The surface covered by this nanobody is a patchwork of helix, strand and loop, with acidic and basic side chains scattered among nonpolar ones. It belongs to a restriction endonuclease type IV Mrr domain-containing protein from Geobacillus. All structures and binding outcomes here are computed predictions, not measurements.

The target sequence: MEFEQLVYLYLKSTGWQPIKTPEAKDGGVDIVVTNKADGLKIAVQVKHYYRSKSQVTVKDIRELDSAKKNHGCIGTWFITSGTFTNAALVEADMRKMRTSDITYVETKILPWREHQARKHQKSHS

The starting binder: QVQLVESGGGSVQAGGSLRLSCVASGDISKVKTMGWFRQAPGKEREGVAALNRRTGYTYYADSVKGRFTVSLDNAKNTVYLQMNSLKPEDTALYYCAAGADSVSYFLDPDDWDYWGQGTQVTVSA

A model of the two together, with the target as the first chain:
Amino acid sequence: MEFEQLVYLYLKSTGWQPIKTPEAKDGGVDIVVTNKADGLKIAVQVKHYYRSKSQVTVKDIRELDSAKKNHGCIGTWFITSGTFTNAALVEADMRKMRTSDITYVETKILPWREHQARKHQKSHS
Amino acid sequence: QVQLVESGGGSVQAGGSLRLSCVASGDISKVKTMGWFRQAPGKEREGVAALNRRTGYTYYADSVKGRFTVSLDNAKNTVYLQMNSLKPEDTALYYCAAGADSVSYFLDPDDWDYWGQGTQVTVSA
Repeated sequence: MEFEQLVYLYLKSTGWQPIKTPEAKDGGVDIVVTNKADGLKIAVQVKHYYRSKSQVTVKDIRELDSAKKNHGCIGTWFITSGTFTNAALVEADMRKMRTSDITYVETKILPWREHQARKHQKSHS
Repeated sequence: QVQLVESGGGSVQAGGSLRLSCVASGDISKVKTMGWFRQAPGKEREGVAALNRRTGYTYYADSVKGRFTVSLDNAKNTVYLQMNSLKPEDTALYYCAAGADSVSYFLDPDDWDYWGQGTQVTVSA
């Protein structure tokens, strides 16, 4: 399962009402979600950096922030299977952007996936 | 695995000050954000203030900006909320919270992983 698809399914199962964007290759936004608390739209960028050892940079943060308005979004959320540089984290905080790195993936998303896989196997046996 | 214990609540007249403390213990290495929420009778739990432990950035609800200050003492694993110029509408049960993610700008209680028991703040006219 590709990482972006995994993130999409996780967000759907956990109540974020995700919609994949038709402009995913415009360098901006992969998914639009609806904030559960207030109904406002959040632009989500997903980067799979496992094995490349690349980090999310300040440039990446700025690109997502600039792209959010094209999708009618007020909020931003950057999710990666890798890490953020320290400068990227500071920039994200200045722009009020949520960031989720490999720690979030390993502690929230992957355990959710394992639970879903066990339920699927159990229902077929 | 992370325990949060609040203290410092009490009763005060309008215009007064209180300082809340929250001591964190357990496996705090995975805690990236600490903050304060409050719940008044008949209202939803709302975010008050948060601090990103890695960047030092602080975040405040508009209703408390300029009056409340969140801070961290890393040596004591303690987050504080200094509340000045208190108003009757600040009356609420105040909760310390901690998260593995930079969730402070969404201030959605469902995105925070660990919670204290709460400490009561009562502000009389």

Initially, the binder's CDR2 gathers around target Asp93, to which Asn52, Thr55 and Tyr59 form hydrogen bonds. CDR3 covers the target strand from Arg98 to Ser100 and reaches helical Lys108, while Lys32 of CDR1 pairs with target Asp101. Each step mutates the incumbent, the best binder so far, and is judged against it.

The first step, K32S+S102D+D111L, underperforms in silico. It removes the binder's salt bridges from Lys32 to target Asp101 and from Asp111 to target Arg98, along with the Ser102 hydroxyl that bonds to target Thr99. Losing these polar pairings is a plausible cause, but the variant cannot be placed reliably and no single mutation can be blamed. The starting design is retained.

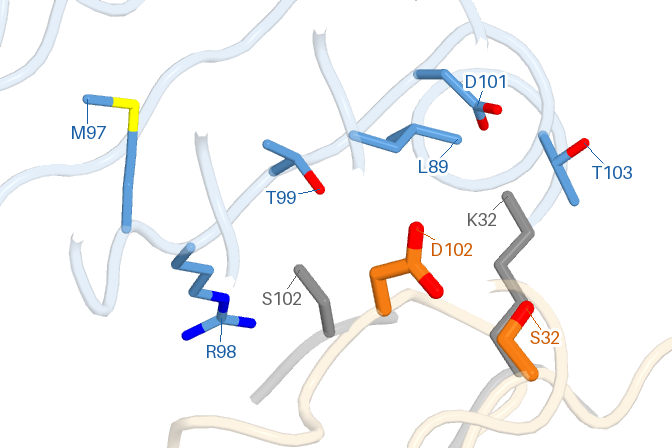
S102D and K32S are laid onto the earlier pose near target Arg98, Thr99 and Asp101, with old side chains gray, new ones orange and target residues blue. Dashes in these pictures mark polar contacts in a single prediction; the description keeps to bonds found in a majority of the models.

V103L+D108R, both in CDR3, outperforms the start in silico and becomes the incumbent. Binder Val103 has no lasting contact, whereas the longer leucine rests against target Arg98. Binder position 108 merely shifts from grazing target Lys36 to grazing Asn35, and the binder's Lys32 salt bridge and Tyr59 hydrogen bond drop out. The new packing may explain the gain, although the two mutations are not separated.

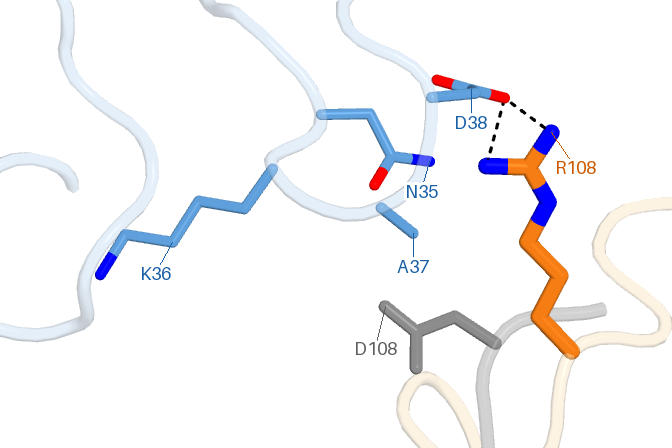
D108R is shown beside target Asn35, Lys36, Ala37 and Asp38.

With A100V, the binder outperforms the incumbent in silico by a large margin, and the mutation is carried forward. The CDR3 alanine only brushes target Tyr104 and Thr107, while valine settles against both and against Lys108. Its extra methyl groups probably fill space along this helix face, burying nonpolar surface with little loss of flexibility.

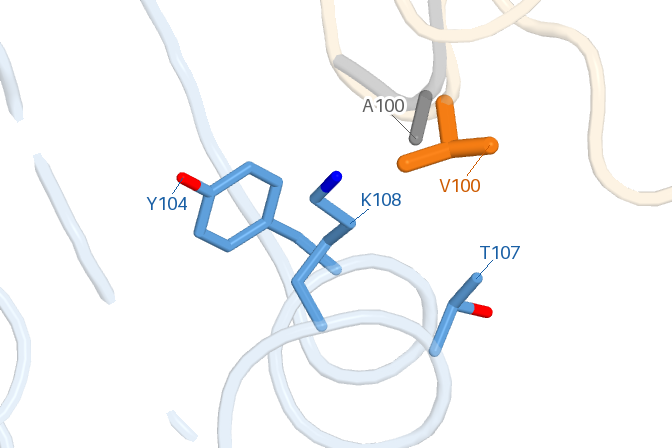
A100V is shown with target Tyr104, Thr107 and Lys108.

Y57S in CDR2 performs about level with the incumbent and is not kept. The tyrosine lies against target Asp93 and Met94, whereas serine scarcely reaches Asp93. Binder Asn52 also loses its hydrogen bond to that aspartate, while binder Thr55 gains packing there. The ring appears dispensable.

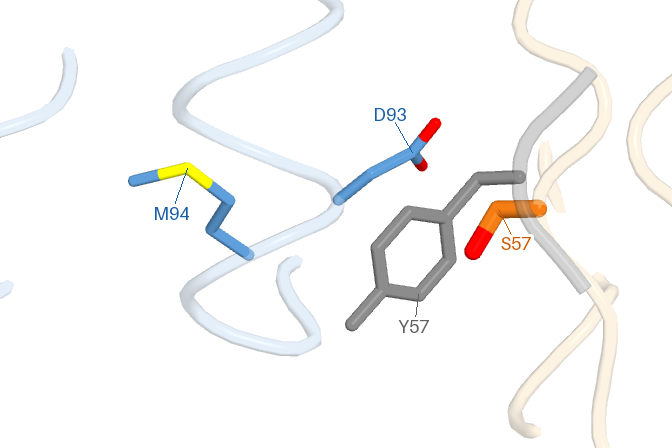
Y57S is shown next to target Asp93 and Met94.

K32R likewise makes little difference in silico, so lysine stays. In the incumbent this CDR1 lysine leans on target Thr103; arginine forms a salt bridge with target Asp101 instead. The ion pair may do no more than repay the cost of shedding water.

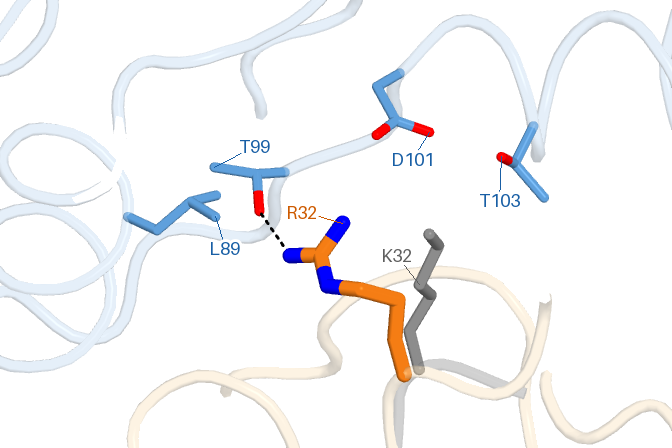
K32R appears among target Leu89, Thr99, Asp101 and Thr103.

The CDR3 pair Y105F+L107E roughly ties with the incumbent and is set aside. Binder Tyr105 packs against target Lys96, which phenylalanine only skims, and neither leucine nor glutamate at binder position 107 holds a contact. Close packing on this target lysine seems to matter little.

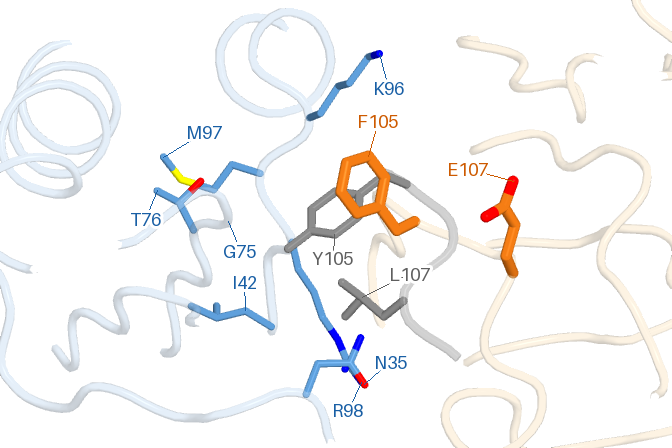
Y105F and L107E are drawn with target residues including Ile42, Lys96 and Arg98.

L107A leaves computed performance essentially unchanged, and the incumbent stands. Neither side chain engages the target steadily, so shortening the leucine has no evident contact to break.

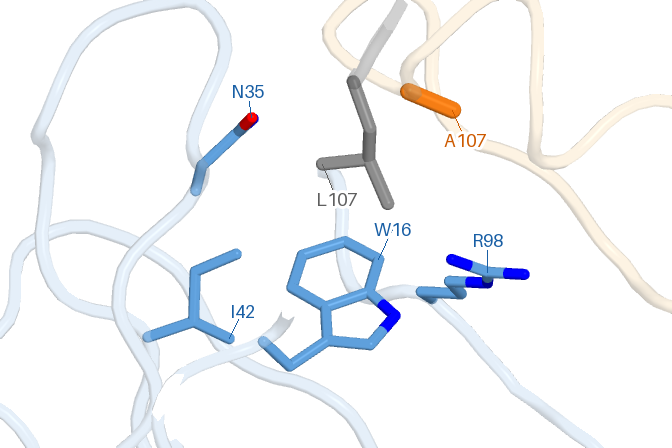
L107A is shown with target Trp16, Asn35, Ile42 and Arg98.

The next step, T55R+Y57H in CDR2, underperforms in silico and is dropped. Binder Thr55 nestles against target Leu89 and Val90 while hydrogen-bonding to Asp93. Arginine lies against Val90 and Asp93 but loses that bond and, despite its charge, makes no salt bridge. Histidine keeps the tyrosine's contact with target Asp93 but not Met94. Since binder position 57 tolerates serine, suspicion falls on T55R, without proof.

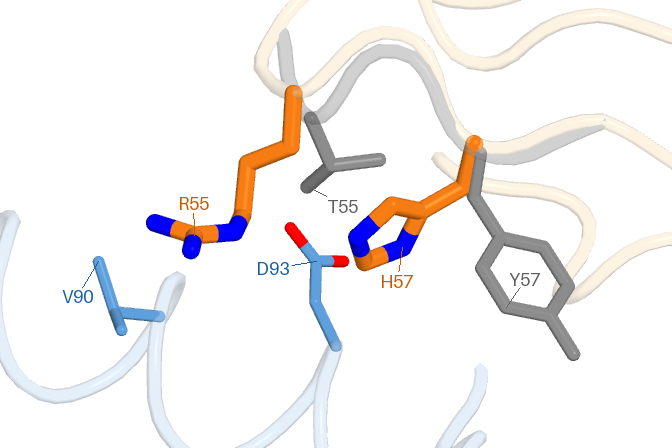
T55R and Y57H are shown by target Val90 and Asp93, with the old binder laid onto the new pose.

Y59Q comes out about even and is not adopted. In the incumbent, Tyr59 of CDR2 is again hydrogen-bonded to target Asp93, at both backbone and side chain, whereas glutamine makes no stable contact. Packing of binder Tyr57 on target Met94 and binder Leu103 on target Arg98 also lapses. Visible contacts can evidently disappear at little predicted cost.

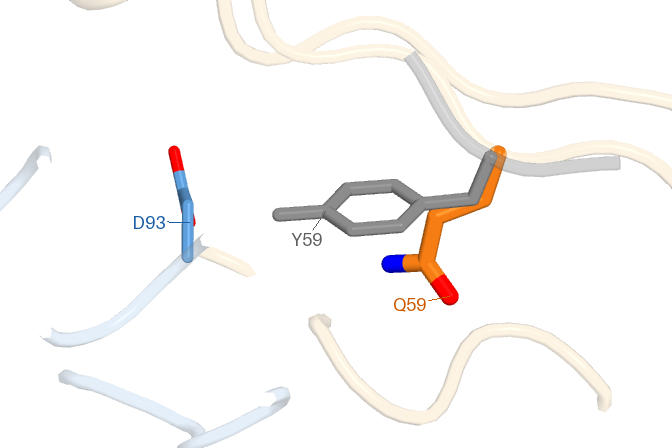
Y59Q is shown with target Asp93.

With Y57W, performance in silico is much the same, and tyrosine remains. The indole covers target Asp93 and Met94 just as the smaller ring does, finding no additional partner.

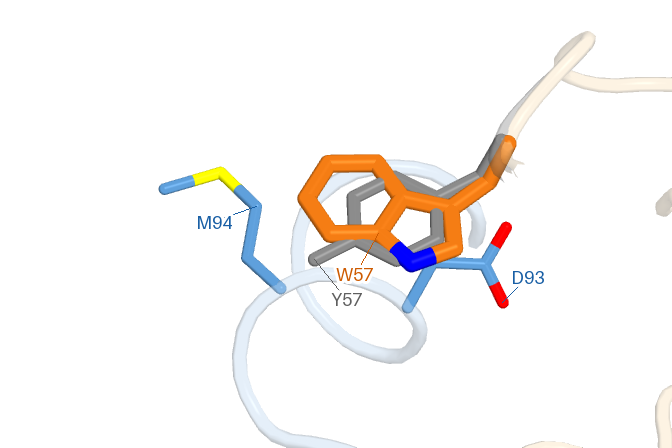
Y57W appears beside target Asp93 and Met94.

L107E alone matches the incumbent without replacing it. As before, neither residue has a persistent target contact, which probably explains why this CDR3 position accepts changes in both size and charge.

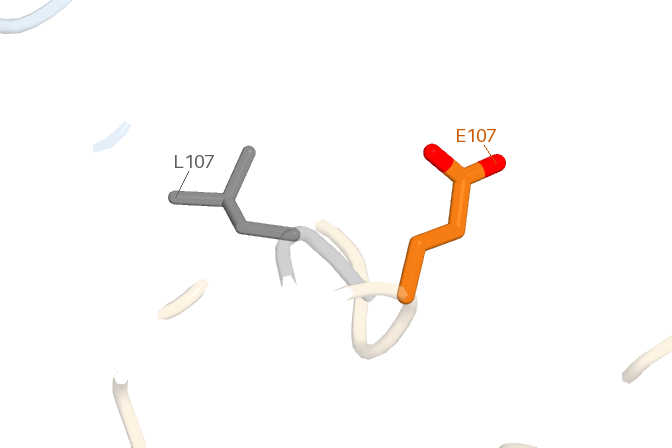
L107E is shown with the old binder laid onto the new pose and no target residue near enough to draw.

D101E+S104G+R108Y, all in CDR3, is neutral in silico and is not retained. Binder Glu101 preserves the aspartate's salt bridge to target Arg98, hydrogen bond to Ser100 and packing against Tyr104. Glycine gives up the serine's hydrogen bonds to target Asp93 and the Met97 backbone. Binder position 108 trades contact with target Trp16 for packing on Ala37 and a hydrogen bond to Asp38, and binder Ser102 loses a bond to target Thr99. These changes may cancel, or each may be small.

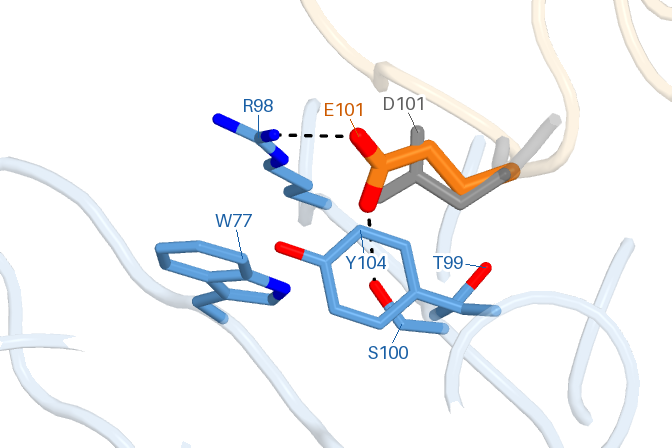
D101E is shown among target Trp77, Arg98, Thr99, Ser100 and Tyr104.

L103E underperforms heavily in silico, so leucine stays. Both side chains lie against target Arg98, and contacts alone do not explain the drop. Glutamate forms no salt bridge there, and binder Asp101 and Asp111 already attend that arginine. Another carboxylate may bring repulsion and a desolvation cost without compensation.

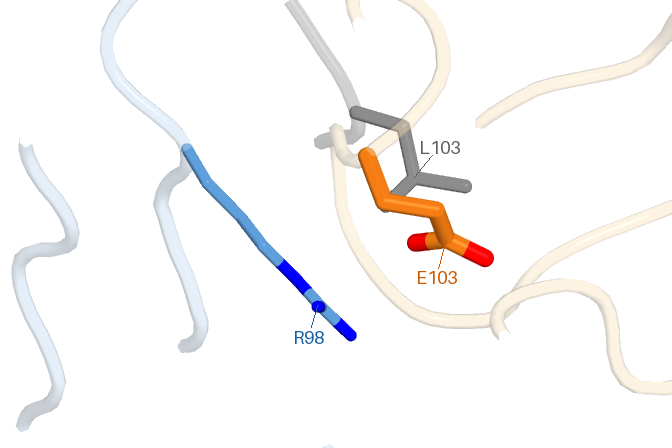
L103E is shown with target Arg98.

S104K performs on a par with the incumbent and goes no further. Lysine keeps the serine's packing against target Lys96 but loses its hydrogen bonds to target Asp93 and Met97. Together with the earlier glycine variant, this suggests that those bonds are optional.

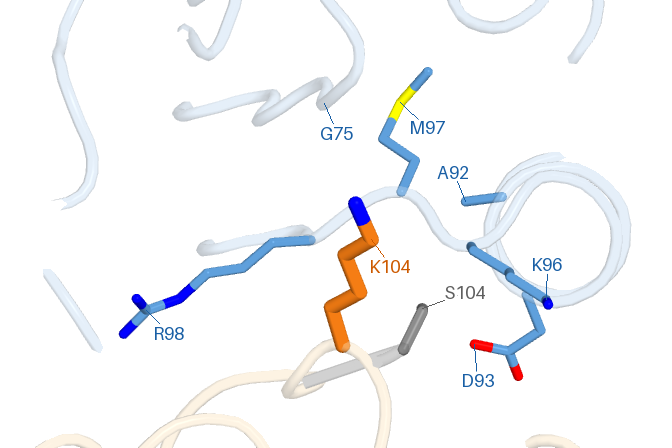
S104K is drawn with target residues including Asp93, Lys96 and Met97.

Y57V+V100Y underperforms in silico by a wide margin and is discarded. Valine at binder position 57 keeps contact with target Asp93 but not Met94. Tyrosine at binder position 100 retains only target Thr107, losing Tyr104 and Lys108. Given the tolerance of position 57, the likelier cause is a ring too bulky for the space valine fills, though V100Y is not tested alone.

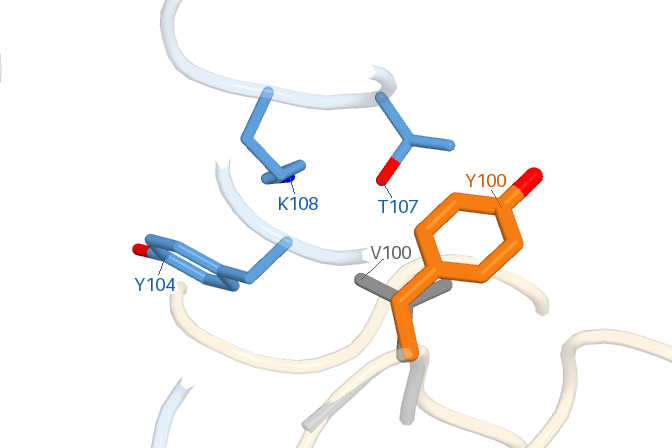
V100Y is shown with target Tyr104, Thr107 and Lys108.

Carrying T55L, the binder greatly underperforms in silico, and threonine is kept. Leucine still touches target Val90 but loses Leu89 and the hydrogen bond to Asp93, while binder Lys32 parts from target Thr103. As with arginine here, a larger side chain lacking the hydroxyl seems unable to serve both the nonpolar patch and the neighboring carboxylate.

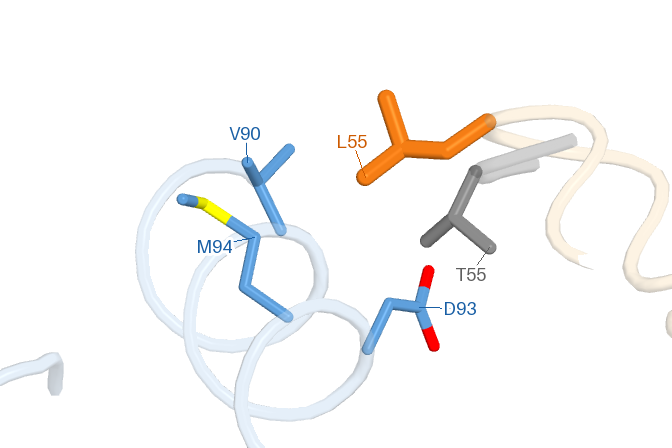
T55L is shown near target Val90, Asp93 and Met94, with the old binder laid onto the new pose.

V31I+R54Q+S104G, one mutation in each CDR, outperforms the incumbent in silico and replaces it. Binder position 31 has no sustained contact before or after, and Gln54 rests on target Leu89 as the arginine does. Gly104 of the binder surrenders the serine's hydrogen bonds and only grazes target Lys96, Met97 and Arg98. The contacts do not account for the gain. Altered charge or loop conformation could contribute, but no mutation can be credited individually.

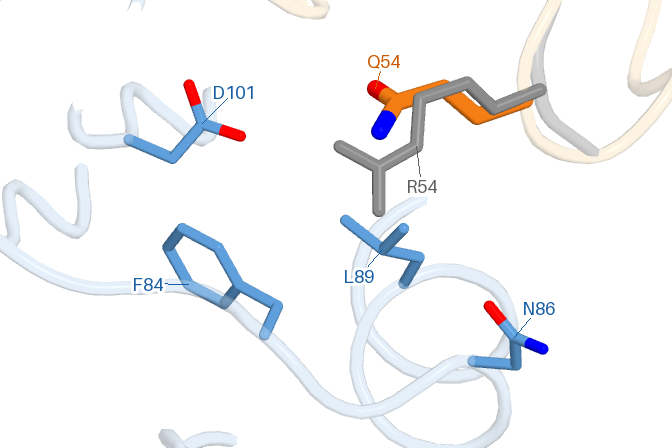
R54Q appears with target Phe84, Asn86, Leu89 and Asp101.

The best design overall carries V31I+R54Q+A100V+V103L+S104G+D108R. It far outperforms the start in silico, and its interface is predicted with confidence.

Its sequence: QVQLVESGGGSVQAGGSLRLSCVASGDISKIKTMGWFRQAPGKEREGVAALNRQTGYTYYADSVKGRFTVSLDNAKNTVYLQMNSLKPEDTALYYCAAGVDSLGYFLRPDDWDYWGQGTQVTVSA

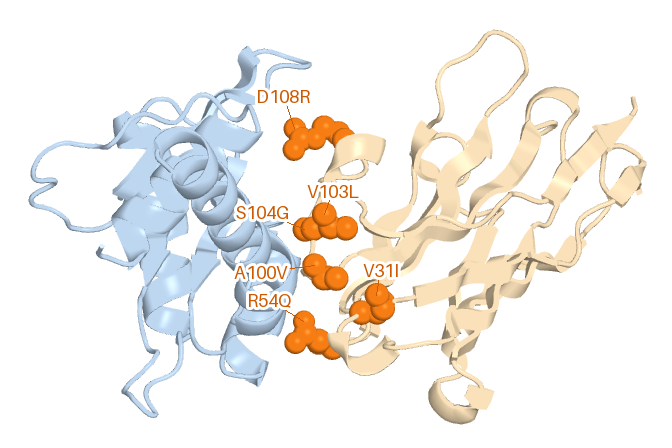
The whole final complex shows the target in pale blue and the binder in pale orange, with side chains that differ from the start as orange spheres.

The predictions favor a compact, branched nonpolar residue at binder position 100, where valine fits against target Tyr104, Thr107 and Lys108. They favor threonine at binder position 55, combining packing on target Leu89 and Val90 with a hydrogen bond to Asp93. Around target Arg98, the best design keeps acids at binder positions 101 and 111 and the aromatic Phe106. Leucine is strongly preferred to glutamate at binder position 103, although it is not among the steady contacts of the final model. Binder Ser102 bonds to target Thr99 and binder Asp113 pairs with target Lys108, but like the acids and ring around Arg98, neither is tested in isolation.

The predictions disfavor larger replacements for binder Thr55, an acid at 103, probably a bulky ring at 100, and the combined loss of Lys32, Ser102 and Asp111. Binder positions 57, 59, 104 and 107 appear permissive and offer the most room for variation.